How can an antibody grip a mostly helical surface where acidic, basic and hydrophobic side chains lie close together? Covering the nonpolar groups is favorable, but burying a charge without a partner is costly. The target here is an Arm DNA-binding domain-containing protein from Alistipes, and the binder is an antibody Fv.

Target sequence: MYSWKQDGISVKVVLDKRYLRNNGAYPIRIRVIYKRILKEFNTGIEATPLEWEKIKSSKAKAFLGIQQHIKERFEMIVQITERLSEKQEFSIAALKSLFYEVTCPSLKVDKGQ

Starting design: VH: EVQLQQSGAELVKPGASVKLSCTASGFTSTDYELHWVKQRPEQGLEWIGRIDMGSGDTKYDPKFQGKATITADTSSNTAYLQLSSLTSEDTAVYYCARGRAMSYWGQGTTLTVSS VL: DIVLTQSQKFMSTSVGDRVSVTCKASQNIGKLLAWYQQKPGQSPKALIYSTANRFSGVPDRFTGSGSGTDFTLTISNVQSEDLAEYFCQQTLSSPPTFGGGTKLEIK

Modelled complex:
């Protein structure tokens, strides 16, 4: 779906097939990789493989809200990452901190699911 | 010290073409988005397009299709904006801006199109 | 295209005051809004990204807030060097579009 790379940092939207849910769905996550350290940010959205294909490509009204939610989280993570990397201050911890400061009002602890 | 250095002011005649440049220095990454923006006092800031410096891929606002051509020389970290068939509507200050969110801006190049 | 409207084209204030510059998006952009400062004769300078994250070197008297369609740049304890035009920009979708600007004068 979306991907971005700079200076050994990779950000991708993925269907995380490691975590099958009861309804045959998998979580959609934003995966960040830096120096072999992996961090995934939850979107709060789950999809079956069939639904995932529709989310990636459909122009139907029913998918616009989901597509925008995923895009917002992806773009926010990318823009934070880019600014930290340009200043040589990037770390997974710094990214987590800045991302969760902006995504009010929830104070959710990201456990790297 | 990070910097986007743009080429000097241009005075050109209608119907001509011009090529403006923007060179990045002091940045750690050479794989980045480079954007061009037009500014006129009454028209505000208008996005022209971008180039992905790593892949060479470009994207343009439809209003500038056929007017603007964005190219790059990755070996020198330099992006170019070529404007063709110049008219008085092209008289403006042109900025380059670096990054997906345009975090760093060049000093601007004044283009004057005059008979 | 996502249209950004800065309804106040011109504002006047005094040193030490608190002023708020508003920006309204034509559709929901989440929190993907940036603010730029352009002083007379200078290029735009990035102030804030993602609604509220200050760029390095930006004084903490500059704060951003909002979500969805309604966004605000607040300048507290206004200083004479804050004389500038302020632009919002959405960074969610291409083309990245700009507000029309708000010129701030210091009395």
């Amino acid at each position: 779906m979306y991907s971005w790379k700079q200076d050994g940092i990779s950000v991708k939207v993925v269907l995380d097939k490691r975590y099958l849910r009861n309804n045959g769905a998998y979580p959609i996550r934003i995966r960040v990789i830096y120096k072999r350290i992996l961090k995934e940010f939850n979107t709060g959205i789950e999809a079956t493989p069939l639904e995932w294909e529709k989310i990636k490509s459909s122009k139907a009204k029913a998918f616009l809200g989901i597509q925008q939610h995923i895009k917002e989280r992806f773009e926010m993570i990318v823009q934070i990452t880019e600014r930290l990397s340009e200043k040589q201050e990037f770390s997974i911890a710094a990214l987590k901190s800045l991302f969760y400061e902006v995504t009010c009002p929830s104070l959710k602890v990201d456990k790297g699911q | 010290e990070v910097q986007l250095q743009q080429s000097g002011a241009e005075l050109v005649k209608p119907g001509a073409s011009v090529k403006l440049s923007c060179t990045a220095s002091g940045f750690t990454s050479t794989d980045y988005e480079l954007h061009w923006v037009k500014q006129r006092p009454e028209q505000g800031l208008e996005w022209i397009g971008r180039i992905d410096m790593g892949s060479g891929d470009t994207k343009y606002d439809p209003k500038f299709q056929g007017k603007a051509t964005i190219t790059a020389d990755t070996s020198s970290n330099t992006a170019y904006l070529q404007l063709s068939s110049l008219t008085s509507e092209d008289t403006a200050v042109y900025y380059c801006a670096r990054g997906r969110a345009m975090s760093y801006w060049g000093q601007g190049t004044t283009l004057t199109v005059s008979s | 295209d996502i249209v950004l409207t800065q309804s106040q084209k011109f504002m006047s204030t005094s040193v030490g005051d608190r002023v708020s510059v508003t920006c309204k998006a034509s559709q929901n952009i989440g929190k993907l809004l940036a603010w730029y400062q352009q002083k007379p004769g200078q290029s735009p300078k990035a102030l804030i990204y993602s609604t509220a994250n200050r760029f390095s070197g930006v004084p903490d008297r500059f704060t951003g807030s909002g979500s969805g369609t309604d966004f605000t740049l607040t300048i507290s304890n206004v200083q004479s060097e804050d004389l500038a035009e302020y632009f919002c920009q959405q960074t969610l979708s291409s083309p990245p579009t700009f507000g029309g600007g708000t010129k701030l004068e210091i009395k």

All structures and effects on binding come from a model's predictions, not from measurements. Numbering is sequential along each chain; binder residues are marked heavy or light, and the rest belong to the target.

## Step 1: Two new charges

What does heavy S103->D + light G30->R do?

Prediction: The variant is expected to be a far weaker binder. In the starting design, heavy S103 in CDR-H3 hydrogen-bonds to target R83, and the backbone of light G30 in CDR-L1 bonds to E72. The new charges look complementary, yet no reliable complex emerges, so contacts cannot explain the loss. The start remains the running best.

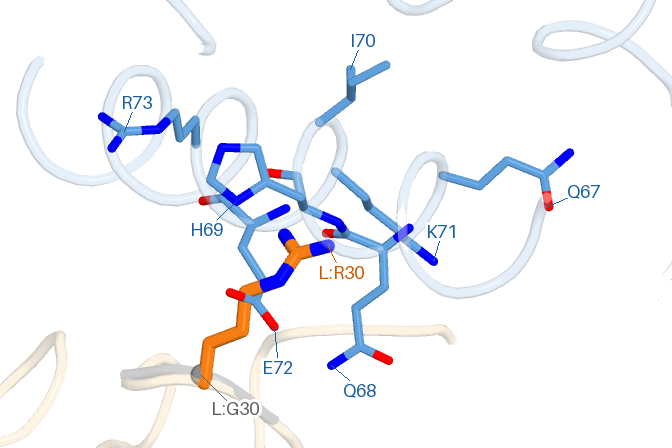
Light G30->R overlaid on the earlier pose near target E72, with the old side chain gray, the new orange and target residues blue. Here and below, any dashes link polar atoms that lie close in one sampled model; the discussion ignores those that don't recur across predictions.

## Step 2: Light 31 and 91

How does light K31->Y + light T91->S fare?

Prediction: It is expected to help, and becomes the running best. Light Y31 gives up lysine's hydrogen bond to the target V102 backbone but lies against M76, V102 and now T103, a largely nonpolar patch that plausibly suits a ring. In CDR-L3, light S91 keeps a hydrogen bond to Q79, though the backbone bond goes. Elsewhere, heavy R100 gains contact with V78 and light S93 loses its bond to K71. Either mutation could account for the gain.

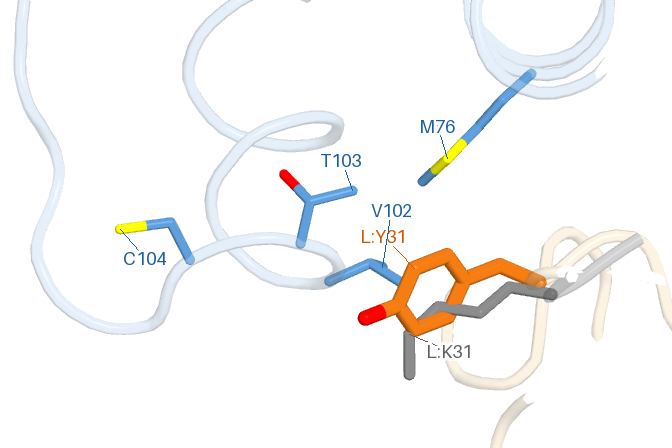
Light K31->Y beside target M76, V102 and T103.

## Step 3: Lysine and asparagine

What follows from light Y31->K + light S91->N?

Prediction: Binding is much less likely, by the model. Light K31 only grazes target V102, where tyrosine covered the patch, and light N91 does not reproduce serine's bond to Q79. Both losses probably matter, and neither mutation is kept.

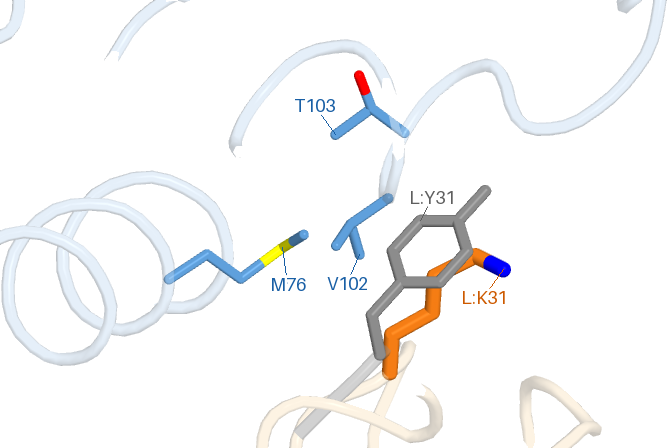
Light Y31->K with target M76, V102 and T103.

## Step 4: Heavy 100 and light 55

What is the effect of heavy R100->Y + light F55->H?

Prediction: The pair is expected to hurt badly and is dropped. In CDR-H3, heavy Y100 retains contact with target W4 and V78 and the backbone bond to E82, but a hydrogen bond replaces the salt bridge to E75. Light H55 in CDR-L2 meets R83 as phenylalanine does, making the missing positive charge the likelier cause.

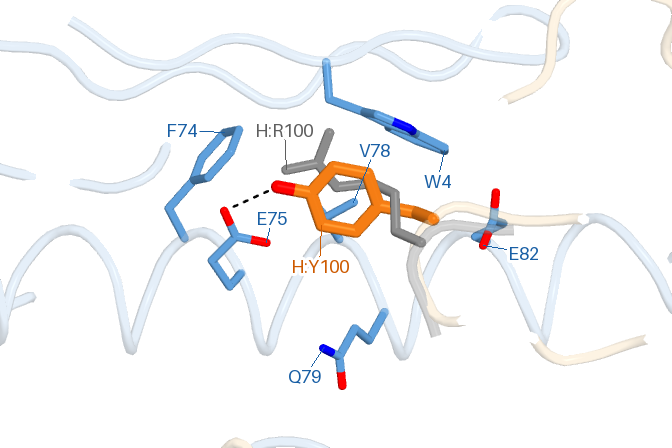
Heavy R100->Y among target W4, E75, V78 and E82.

## Step 5: Three conservative swaps

Where does heavy F27->L + light I29->V + light S56->T lead?

Prediction: Expected binding is about the same, and the running best stands. Heavy 27 and light 29 lose only marginal contacts, with target E86 and E72 respectively. Light T56 settles against K87, which serine merely brushes, with no evident net benefit.

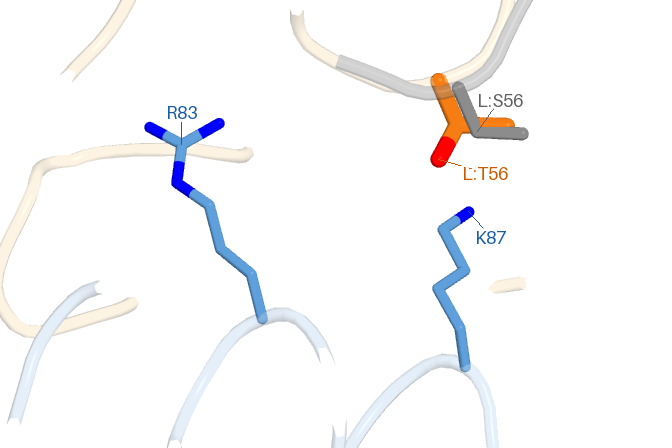
Light S56->T near target R83 and K87.

## Step 6: An amide and a hydroxyl

How does heavy D31->N + light F55->Y compare?

Prediction: This design is expected to be a stronger binder and takes over as the running best. In CDR-H1, heavy 31 trades a backbone bond to target Q6 for faint contact with K5 and Q6. Light Y55 rests on R83, as phenylalanine did. These contacts do not explain the gain.

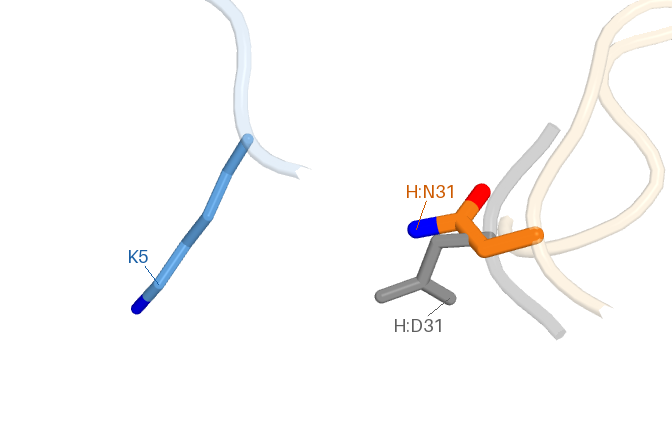
Heavy D31->N next to target K5.

## Step 7: Three charged residues

What happens with heavy N31->D + light Y31->K + light S94->D?

Prediction: A far weaker binder is expected, and the trio is discarded. The model cannot place it reliably. Removing the light Y31 ring from target M76, V102 and T103 is a reasonable suspect, as in step 3, since heavy N31 and light S94 make only glancing contacts.

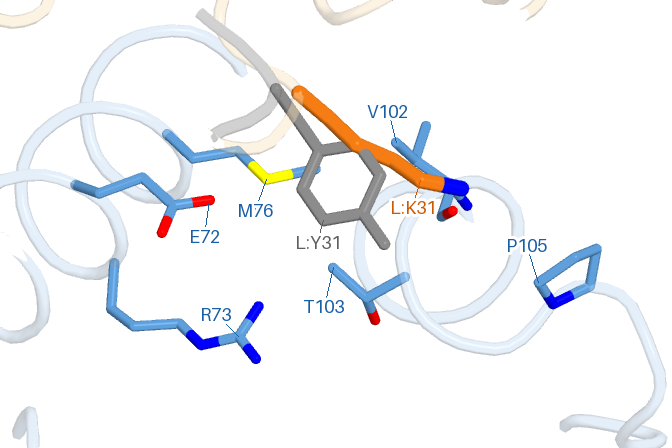
Light Y31->K overlaid on the earlier pose, near target M76, V102 and T103.

## Step 8: Heavy 29 and light 53

What comes of heavy S29->T + light N53->D?

Prediction: By the model, the variant is much less likely to bind, and it is set aside. No dependable pose is found. Threonine might crowd the hydrogen bonds from heavy S29 to target Q6 and D7, while light D53 would bring a charge close to hydrophobic I80, L98 and V102.

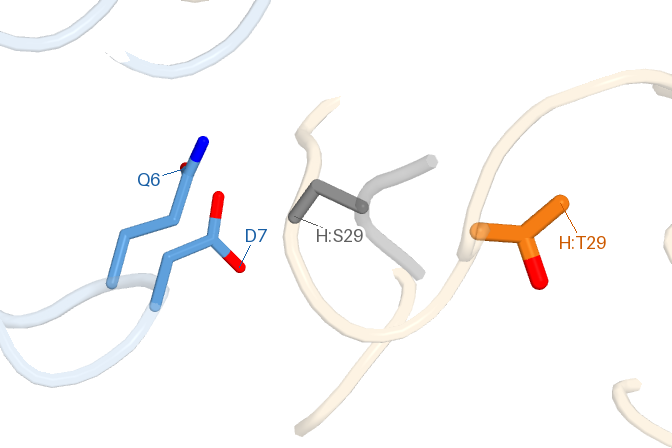
Heavy S29->T overlaid on the earlier pose, beside target Q6 and D7.

## Step 9: Leucine and histidine

How does light Y31->L + light S91->H turn out?

Prediction: It is expected to hurt severely, so the running best is unchanged. Without a trustworthy complex, the reasons are conjecture: leucine may cover target M76, V102 and T103 less well than tyrosine, and histidine may be too bulky where serine bonds to Q79.

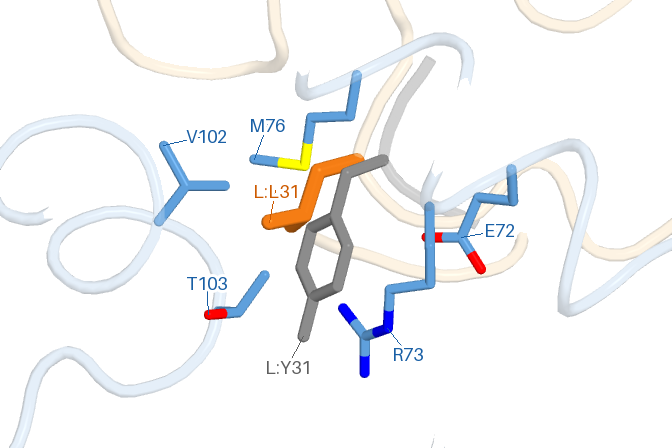
Light Y31->L overlaid on the earlier pose, facing target M76, V102 and T103.

## Step 10: Both first loops

What does heavy Y32->N + light G30->R bring?

Prediction: The result is expected to be a weaker binder and is not kept. Light R30 leans on target E72 without forming a salt bridge, and heavy N32 loses tyrosine's slight contact with Q6. Nearby hydrogen bonds vanish, from heavy S29 to D7 and light N28 to Q68, suggesting that both loops are disturbed.

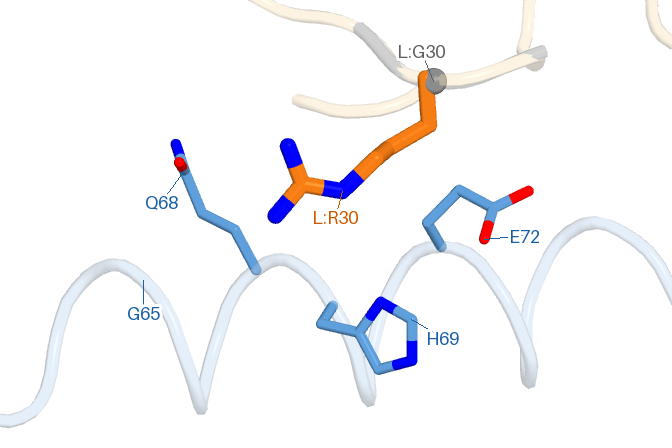
Light G30->R near target Q68 and E72.

## Step 11: Three serines

What about light S50->V + light S56->G + light S91->E?

Prediction: Together they are expected to hurt, and the serines stay. Light V50 extends its contact from target M76 to Q79 and V102, while light G56 remains peripheral. Light E91 touches Q79 but loses the hydrogen bond, and heavy R100 leaves W4. Those losses may outweigh the added packing and a new backbone bond from heavy A101 to E82.

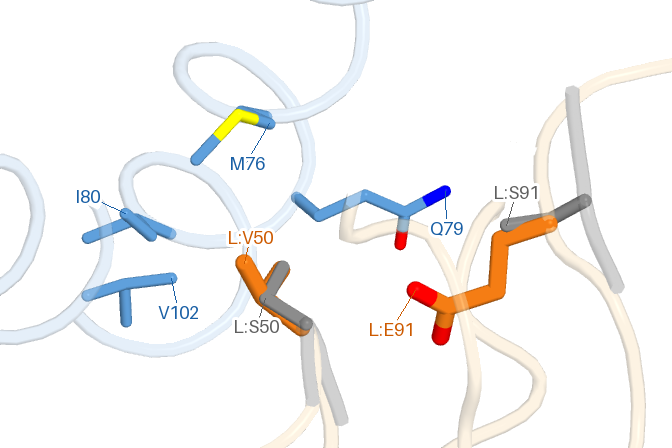
Light S50->V + light S91->E with target M76, Q79 and V102.

## Step 12: Light 52, 53 and 94

How does binding respond to light A52->V + light N53->L + light S94->D?

Prediction: It becomes more likely, by the model, giving a new running best. In CDR-L2, light L53 nestles against target I80, L98, E101 and V102, a patch that asparagine only skimmed, and light V52 closes on V102. Light S50 shifts from M76 to V102, and contacts with Q68 are lost. Light D94 has no lasting target contact, so burial of nonpolar surface by CDR-L2 is the probable source of the gain.

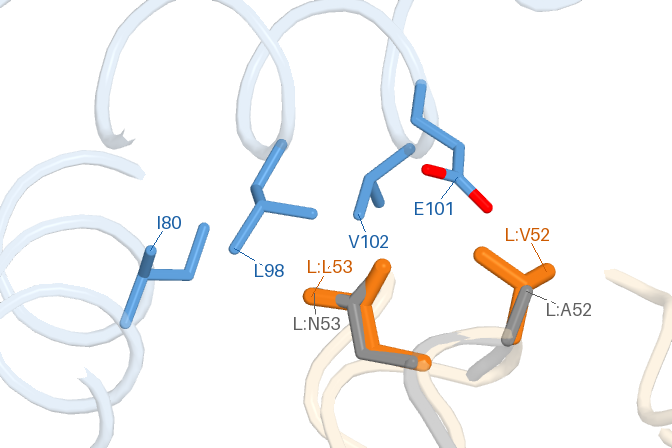
Light N53->L + light A52->V against target I80, L98, E101 and V102.

## Step 13: Two aromatic rings

What results from heavy A101->W + light S56->Y?

Prediction: A weaker binder is expected, and neither ring is carried forward. Heavy W101 keeps alanine's contact with target Q79 and adds a hydrogen bond to E75, but its neighbor heavy R100 loses packing against W4, V78 and E82. Tryptophan may be crowding the arginine. Light Y56 also exchanges a hydrogen bond to K87 for simple contact.

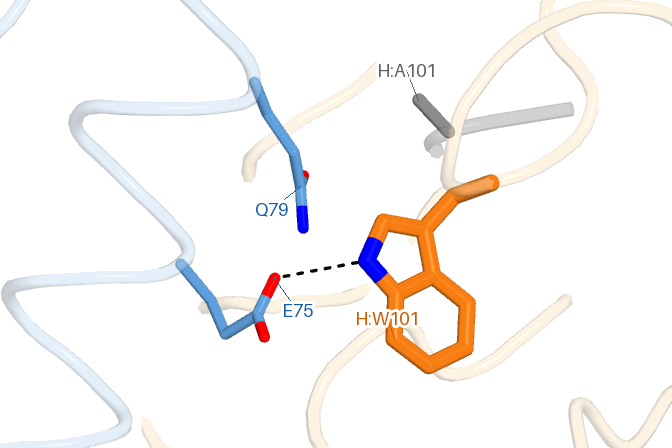
Heavy A101->W beside target E75 and Q79.

## Step 14: Within CDR-L2

How does light S50->A + light L53->N perform?

Prediction: This pair is expected to hurt and is left behind. Light N53 hardly reaches the target I80, L98 and V102 patch that leucine covers, and light A50 loosens contact with V102. That supports the reading of step 12, although leucine's contribution is still not isolated.

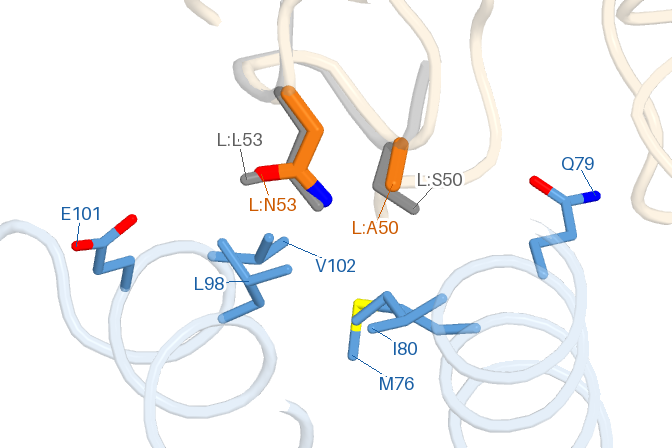
Light L53->N + light S50->A near target M76, I80, L98 and V102.

## Step 15: Within CDR-H3

What is the outcome of heavy R100->Y + heavy S103->G?

Prediction: The model makes binding far less likely, and the running best holds. Heavy Y100 again replaces the salt bridge to target E75 with a hydrogen bond, and here also loses packing against W4 and E82. Heavy 103 has no persistent contact either way, which points to the arginine, though glycine could also loosen the loop.

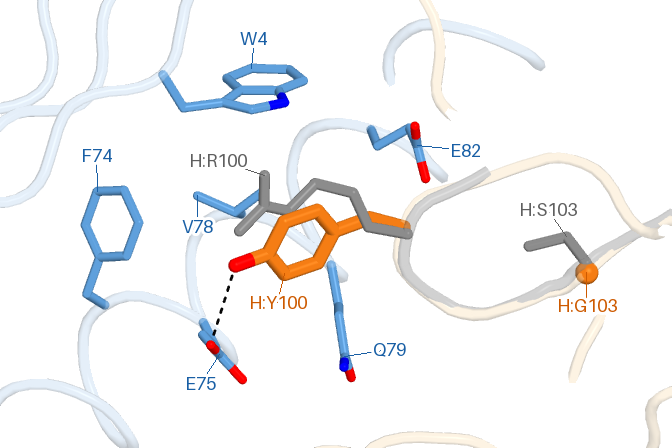
Heavy R100->Y + heavy S103->G with target W4, E75, V78 and E82.

## Step 16: Light 32 and 53

What does light L32->M + light L53->N change?

Prediction: The design is expected to be a much weaker binder and is dropped. Light M32 keeps leucine's contacts with target E72, E75 and M76 and adds Q79, but light N53 again withdraws from its patch. Light Y31 loses T103, and light S50 loses V102. The fall exceeds that of step 14, so methionine may carry its own cost.

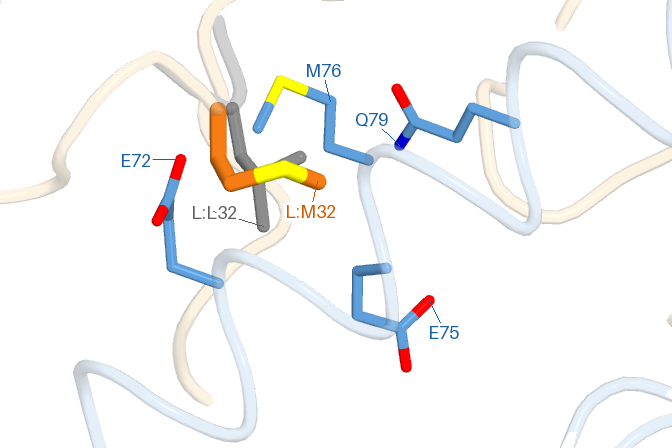
Light L32->M among target E72, E75, M76 and Q79.

## Step 17: Heavy 98 and light 30

Where does heavy R98->Y + light G30->L leave the design?

Prediction: These mutations are expected to hurt greatly and are not adopted. In CDR-H3, heavy Y98 touches target E86 but cannot replace arginine's salt bridge. Light L30 presses on E72, which glycine scarcely meets. The binder shifts, parting heavy R100 from W4 and light Y31 from T103; either the lost charge or the added bulk could be responsible.

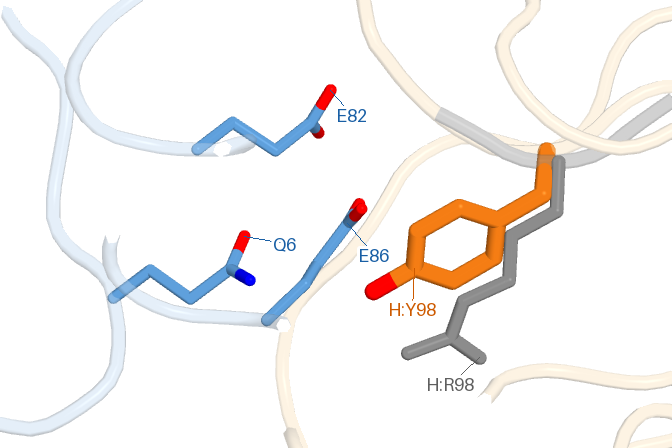
Heavy R98->Y near target Q6, E82 and E86.

## The overall best

The step 12 design is the best, and is expected to be a far stronger binder than the start, with a confidently predicted interface. It carries heavy D31->N + light K31->Y + light A52->V + light N53->L + light F55->Y + light T91->S + light S94->D.

Final design: VH: EVQLQQSGAELVKPGASVKLSCTASGFTSTNYELHWVKQRPEQGLEWIGRIDMGSGDTKYDPKFQGKATITADTSSNTAYLQLSSLTSEDTAVYYCARGRAMSYWGQGTTLTVSS VL: DIVLTQSQKFMSTSVGDRVSVTCKASQNIGYLLAWYQQKPGQSPKALIYSTVLRYSGVPDRFTGSGSGTDFTLTISNVQSEDLAEYFCQQSLSDPPTFGGGTKLEIK

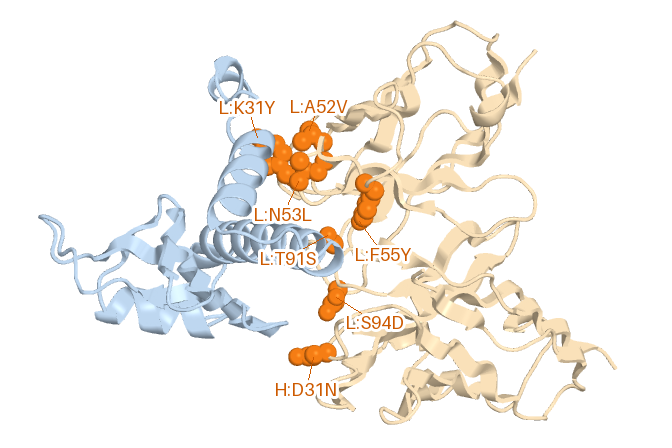
The final complex, with the target pale blue, the binder pale orange and side chains that differ from the start as orange spheres.

## What this target wants

The predictions favor arginines at heavy 98 and 100, paired with target E86 and E75. On the light chain they favor nonpolar cover: tyrosine at light 31 over M76, V102 and T103, leucine at light 32 beside M76, valine at light 52 on V102, and leucine at light 53 against I80, L98 and V102. Small polar residues supply hydrogen bonds, light S91 to Q79 and heavy S29 to D7, while light Y49 and light Y55 lie against R83.

They disfavor tyrosine in place of either arginine, lysine at light 31, polar residues at light 53, and bulk at light 30, light 91 or heavy 101. Because the mutations always come in groups, each preference is an inference, firmest where it recurs across steps.